# Side-chain variants of an antibody Fv against a HicB family antitoxin

The site on this Micrococcaceae HicB family antitoxin, part of a type II toxin-antitoxin system, posed a problem of mixed chemistry. Across its strands, helices and loops, carboxylates that are costly to remove from water lay beside nonpolar side chains that favor burial, and an antibody Fv had to accommodate both.

Target sequence: MRRYLELTVVANVQVVNEDGAWAVFMPGQPFAAEATELGEALADFVDALRDYAEDWEDHLHAAPNHRENWALVQLIDLCTDQQLAAWLTGSVA

Starting Fv: VH: QVQLKESGPGLVAPSQSLSITCTVSGFSLTSYFMNWVRQPPGKGLEWLGMILLFGIAIYNSALKSRLSISKDNSKSQVFLKMNSLHTDDTARYYCAREYRLKSMYWGQGTTLTVSS VL: DIQMTQSPASLSASVGETVTITCRASGNVNGYLAWYQQKQGKSPQLLVYYAVILVDGVPSRFSGSGSGTQYSLKINSLQPEDFGSYYCQHLNNPPRTFGGGTKLEIK

Predicted complex (target, then binder):
Amino acid sequence: MRRYLELTVVANVQVVNEDGAWAVFMPGQPFAAEATELGEALADFVDALRDYAEDWEDHLHAAPNHRENWALVQLIDLCTDQQLAAWLTGSVA
Amino acid sequence: QVQLKESGPGLVAPSQSLSITCTVSGFSLTSYFMNWVRQPPGKGLEWLGMILLFGIAIYNSALKSRLSISKDNSKSQVFLKMNSLHTDDTARYYCAREYRLKSMYWGQGTTLTVSS
Amino acid sequence: DIQMTQSPASLSASVGETVTITCRASGNVNGYLAWYQQKQGKSPQLLVYYAVILVDGVPSRFSGSGSGTQYSLKINSLQPEDFGSYYCQHLNNPPRTFGGGTKLEIK
Repeated sequence: MRRYLELTVVANVQVVNEDGAWAVFMPGQPFAAEATELGEALADFVDALRDYAEDWEDHLHAAPNHRENWALVQLIDLCTDQQLAAWLTGSVA
Repeated sequence: QVQLKESGPGLVAPSQSLSITCTVSGFSLTSYFMNWVRQPPGKGLEWLGMILLFGIAIYNSALKSRLSISKDNSKSQVFLKMNSLHTDDTARYYCAREYRLKSMYWGQGTTLTVSS
Repeated sequence: DIQMTQSPASLSASVGETVTITCRASGNVNGYLAWYQQKQGKSPQLLVYYAVILVDGVPSRFSGSGSGTQYSLKINSLQPEDFGSYYCQHLNNPPRTFGGGTKLEIK
């Protein structure tokens, strides 16, 4: 299941460095993270994804728009932090 | 005992510059995004911009040319600077602490009057 | 930039009535929408995030709904403490624009 979701769920992220800080964004989604090192910014972004997945499972799974994120949430739940960070970096444009 | 306190000049002449400071206590600025919002008298809320954990700032597009947001994490201060003031910039200016879109703590705001 | 059109601009209702406030976005905000209440002379307070989740402590008579470009805040069984101004804000990509606001007055 996890590897199928990694291939079919597209990580549309942008990674920028501005003024000595790294920011990670997912256009079309509100998730953002920033740190002075890229690895820390990715870890913070993973934490933001897991926080959303918790709200999704508790409240949003049936809500319009949010229910369309079911595959993303399943991927988040099936991955370690390291696997999610690798998935994010494999999709950086 | 989270506190946010905005302080600024109160009254400024047109074409001058504004500097407002948001001083915070009870939390670290490296853990929360900070927002600036203004409200003209009797009117609605206008988002001015935000500053991320380590200094990347994002601005309202219409104001970006006049607006600068910065912070000093070690002093627990966030700064709003606006140049070339107009009377339309008269408003109450708020800073607000954000956690992952699901928590928003607002200061009391400070009033700026731009008058000749 | 996404513009938020909020309606009505003002509304009078009696205690016990149900009211609905709407926001329309000029582009899809994907359910990333917040609702705020502002009582006279006070700072705004967050009521709803992700279009549908109530902040802890907000009475269950409040509910948020909507998707895409159309969102609503509903207040069932209106109480005297509910009068004030209400704002939506989209939280998708910046800039995070607010709606123009709705003044809710109790008859």

All structures and outcomes here were computed predictions, and none was measured experimentally. HC and LC mark the binder's heavy and light chains, numbered sequentially along each chain. Each design was compared with the parent, meaning the best design up to that point.

## Tyrosine in place of LC Ile53

Tyrosine in place of LC Ile53, in CDR-L2, was predicted to be very harmful. The isoleucine had rested against target helix residues Asp55, His59 and Leu60, whereas the variant could not be placed reliably. The ring may have been too large for this spot.

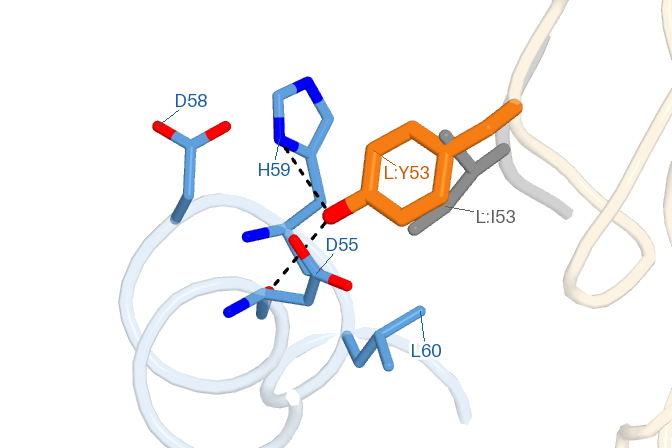
Tyrosine (orange) in place of LC Ile53 (gray), with target Asp55, Asp58, His59 and Leu60 in blue. Each close-up shows one of several predicted models, with close polar atoms joined by dashes; only those that persist from model to model count as bonds in the text.

## Aspartate in place of LC Tyr32

Predicted binding was far weaker with aspartate in place of LC Tyr32. This CDR-L1 tyrosine had hydrogen-bonded to target Gln29 and lain against Gln29, Pro30 and His66. No dependable complex emerged with aspartate, plausibly because a short, charged group could not cover the same loop surface.

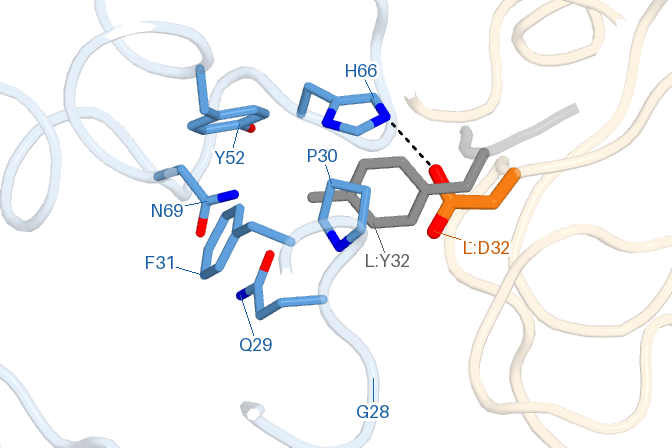
Aspartate in place of LC Tyr32, with target residues including Gln29, Pro30 and His66.

## Glutamine in place of HC Leu53

Glutamine in place of HC Leu53, in CDR-H2, was predicted to be very helpful, and this design became the parent. Leucine had hydrogen-bonded to target Glu34 through its main chain alone. Glutamine kept that bond and added side-chain hydrogen bonds to the target's Glu34 backbone and Asp44, while HC Gly55 gained a backbone bond to Glu34. The amide probably satisfied polar groups that a hydrocarbon could not.

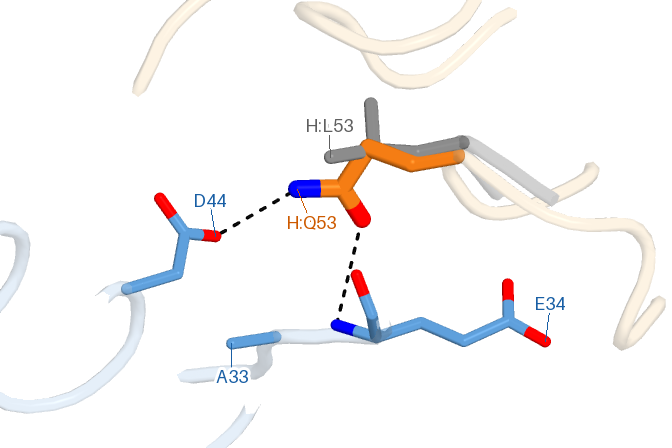
Glutamine in place of HC Leu53, with target Ala33, Glu34 and Asp44.

## Leucine in place of HC Phe54

With leucine in place of HC Phe54, also in CDR-H2, predicted binding was much weaker. Leucine preserved the backbone bond to target Glu34 and the packing against Glu34, Ala35 and Thr36, and it also reached Ala21. The contacts therefore did not explain the loss.

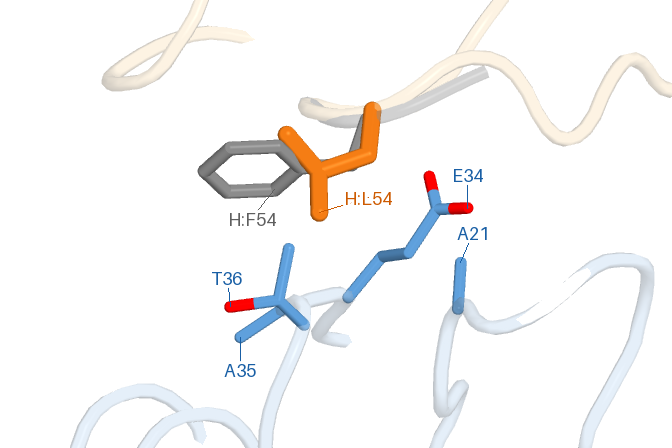
Leucine in place of HC Phe54, with target Ala21, Glu34, Ala35 and Thr36.

## Tryptophan in place of HC Arg100

Placing tryptophan in place of HC Arg100, in CDR-H3, was predicted to be severely harmful. In the parent, arginine formed salt bridges with target Asp44 and Asp47 and lay against Asp47 and Ala48. The variant had no well-defined binding mode. Losing the positive charge beside an acidic helix was a likely cause, although the rigid indole may also have fitted poorly.

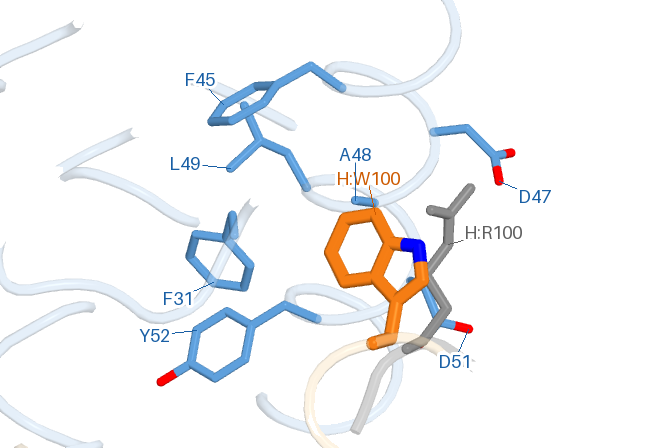
Tryptophan in place of HC Arg100, overlaid on the parent's pose, with target residues including Asp47, Ala48 and Asp51.

## Aspartate in place of HC Ile56

Aspartate in place of HC Ile56, in CDR-H2, made predicted binding far weaker. Isoleucine had contacted target strand residues Glu18, Ala23 and Glu34, with a backbone bond to Glu34. The variant's position on the target was uncertain, perhaps because the mutation removed nonpolar surface and brought a negative charge near the glutamates.

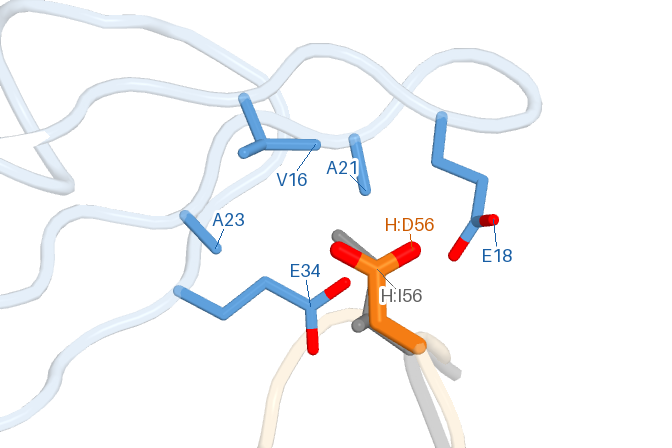
Aspartate in place of HC Ile56, overlaid on the parent's pose, with target residues including Glu18, Ala23 and Glu34.

## Arginine in place of HC Leu52

The design with arginine in place of HC Leu52 had much weaker predicted binding. This CDR-H2 leucine had sat against target Phe25 and Glu34, and no trustworthy arrangement was found with arginine. Although arginine can pair with glutamate, the space beside Phe25 apparently suited a compact nonpolar group better.

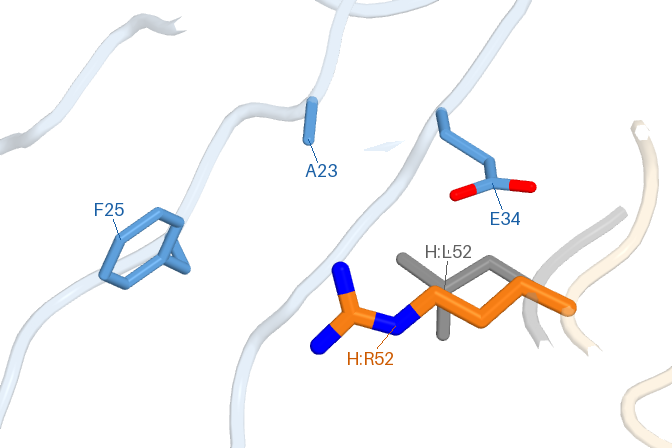
Arginine in place of HC Leu52, with target Ala23, Phe25 and Glu34.

## Tyrosine in place of HC Phe33

Tyrosine in place of HC Phe33, in CDR-H1, was predicted to be highly harmful. Phenylalanine had pressed against target Ala32, and adding only a hydroxyl left the complex poorly defined. That group may have been crowded or buried without a partner.

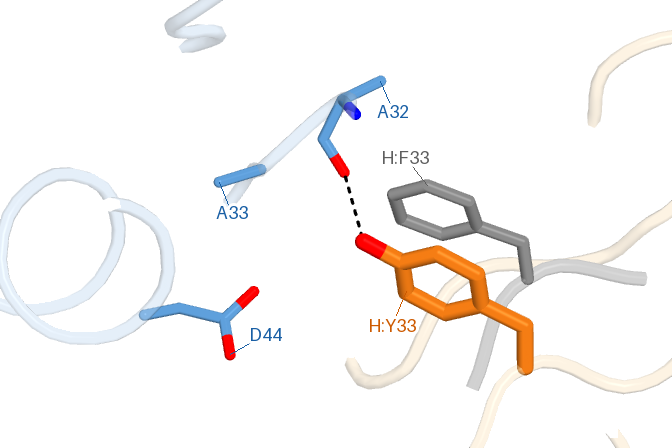
Tyrosine in place of HC Phe33, with target Ala32, Ala33 and Asp44.

## Tyrosine in place of HC Ile56

Predicted binding was stronger with tyrosine in place of HC Ile56, and this design, which retained HC Gln53, became the parent. Tyrosine kept the contacts with target Glu18 and Ala23 and the backbone bond to Glu34. It exchanged packing against Glu34 for Val16 and Phe25, suggesting that the ring covered more of the strands' nonpolar face.

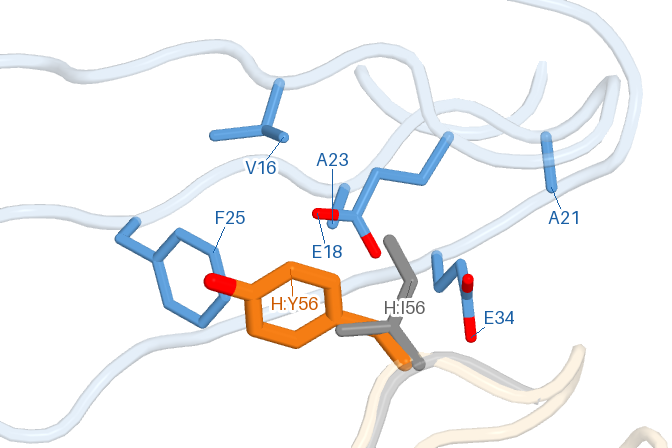
Tyrosine in place of HC Ile56, with target Val16, Glu18, Ala21, Ala23, Phe25 and Glu34.

## Leucine in place of LC Asn92

Leucine in place of LC Asn92, in CDR-L3, was predicted to be harmless but offered no advantage and was not kept. Asparagine had only grazed target Gly28, Gln29 and Pro30. Leucine settled against Gly28 and Gln29, and LC Asn93 gained a hydrogen bond to the Gln29 backbone. Added contact alone was thus not enough to improve the design.

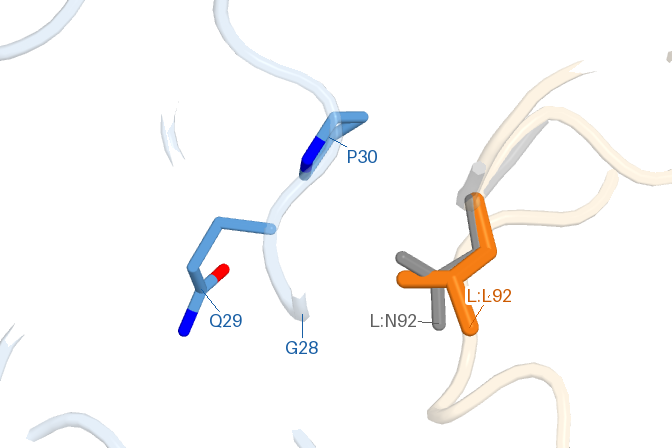
Leucine in place of LC Asn92, with target Gly28, Gln29 and Pro30.

## Glycine in place of HC Tyr56

Glycine in place of HC Tyr56 left predicted binding far weaker. The backbone bond to target Glu34 survived, but packing against Val16, Glu18, Ala23 and Phe25 disappeared. HC Leu52 also lost target Phe25, and LC Tyr32 lost a hydrogen bond to target Asn69. New LC contacts with target Pro27, Gln29 and Ala63 evidently did not compensate.

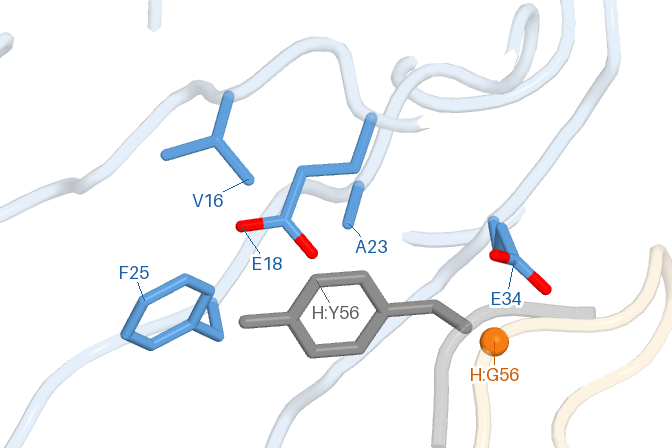
Glycine in place of HC Tyr56, with target Val16, Glu18, Ala23, Phe25 and Glu34.

## Asparagine in place of HC Tyr56

Asparagine in place of HC Tyr56 was predicted to be very harmful. Like glycine, it retained only the backbone bond to target Glu34. Because asparagine lacks glycine's unusual flexibility, lost packing against the strands was the simpler explanation for both results.

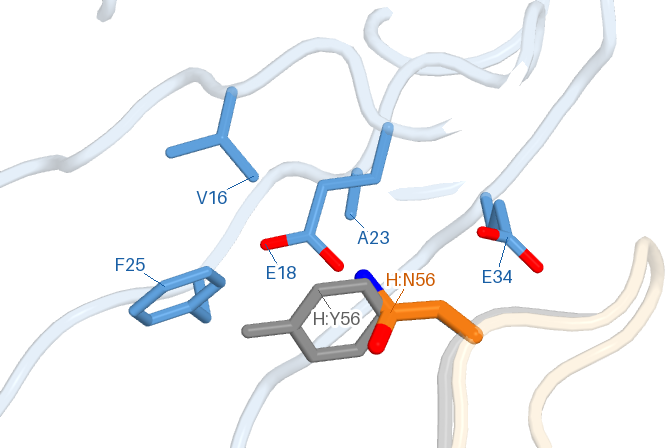
Asparagine in place of HC Tyr56, with target Val16, Glu18, Ala23, Phe25 and Glu34.

## Methionine in place of LC Gly31

With methionine in place of LC Gly31, in CDR-L1, predicted binding became much weaker. Glycine's backbone bonds to target Asn65 and His66 gave way to packing against Ala63, Asn65 and His66. LC Tyr32, Tyr50 and Asn93 also lost hydrogen bonds to target Asn69, His66 and Gly28, respectively. The added side chain probably prevented the loops from approaching closely.

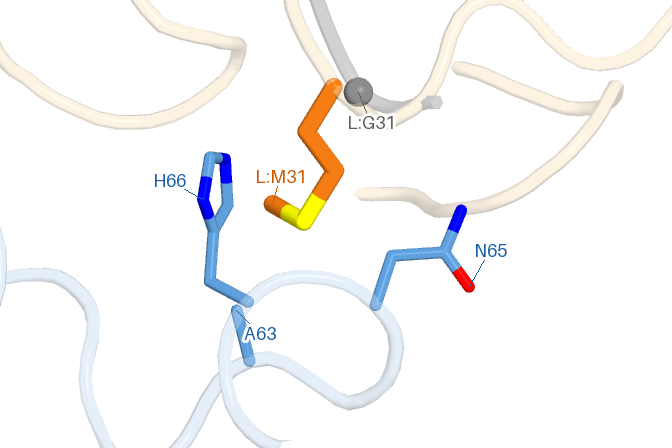
Methionine in place of LC Gly31, with target Ala63, Asn65 and His66.

## Valine in place of LC Ile53

Predicted binding was essentially unchanged by valine in place of LC Ile53, and the parent was retained. Valine lost contact with target Asp55 but still met His59 and Leu60. Together with the tyrosine result, this suggested that a small branched side chain sufficed here.

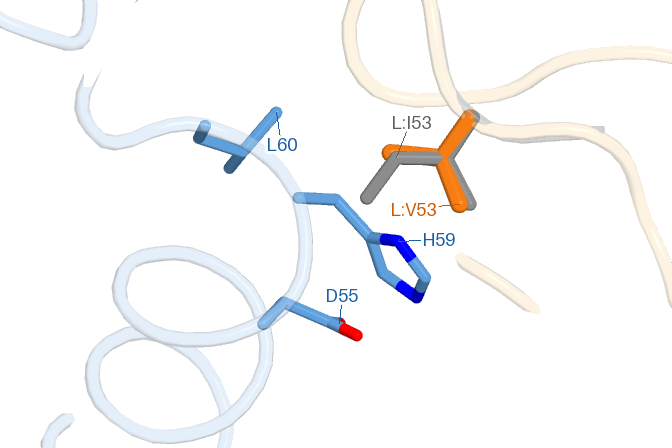
Valine in place of LC Ile53, with target Asp55, His59 and Leu60.

## Phenylalanine in place of LC Asn93

Phenylalanine in place of LC Asn93, in CDR-L3, was predicted to be neither helpful nor harmful and was not carried forward. Asparagine had hydrogen-bonded to the backbone of target Gly28, while phenylalanine made no persistent contact. That bond apparently contributed little.

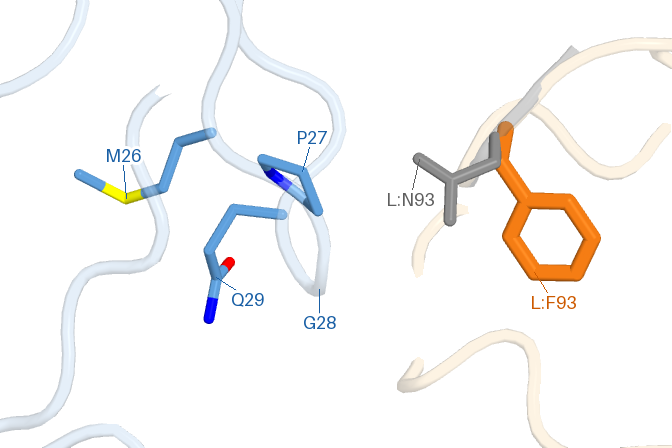
Phenylalanine in place of LC Asn93, with target Met26, Pro27, Gly28 and Gln29.

## Glutamine in place of HC Leu53 with tyrosine in place of HC Ile56

The best design overall carried these two CDR-H2 mutations. Its interface was modelled with confidence, and its predicted binding was far stronger than that of the starting Fv.

Final Fv: VH: QVQLKESGPGLVAPSQSLSITCTVSGFSLTSYFMNWVRQPPGKGLEWLGMILQFGYAIYNSALKSRLSISKDNSKSQVFLKMNSLHTDDTARYYCAREYRLKSMYWGQGTTLTVSS VL: DIQMTQSPASLSASVGETVTITCRASGNVNGYLAWYQQKQGKSPQLLVYYAVILVDGVPSRFSGSGSGTQYSLKINSLQPEDFGSYYCQHLNNPPRTFGGGTKLEIK

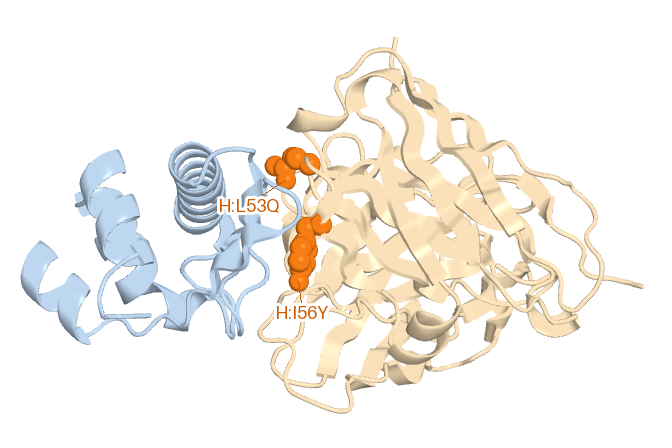
The whole final complex, with the target in pale blue, the binder in pale orange, and the HC Gln53 and Tyr56 side chains as orange spheres.

Along the target's strands, the predictions favored a CDR-H2 backbone bonded to Glu34, an amide at HC 53 reaching Asp44, and a large ring at HC 56 covering Val16, Ala23 and Phe25. They also favored keeping HC Phe33, Leu52 and Phe54 for packing and HC Arg100 against the acidic helix. HC Lys102 and LC Tyr50 contacted that helix too but were never varied. On the light chain, the preferred residues were glycine at 31, tyrosine at 32 and a compact aliphatic residue at 53, while 92 and 93 each tolerated a nonpolar replacement.

The predictions disfavored glycine or short polar residues at HC 56, the charges tried at HC 52 and LC 32, added bulk at LC 31 and 53, and exchanging the HC 100 cation for an aromatic ring. Even the conservative replacements tried for HC Phe33 and Phe54 were predicted to be very harmful.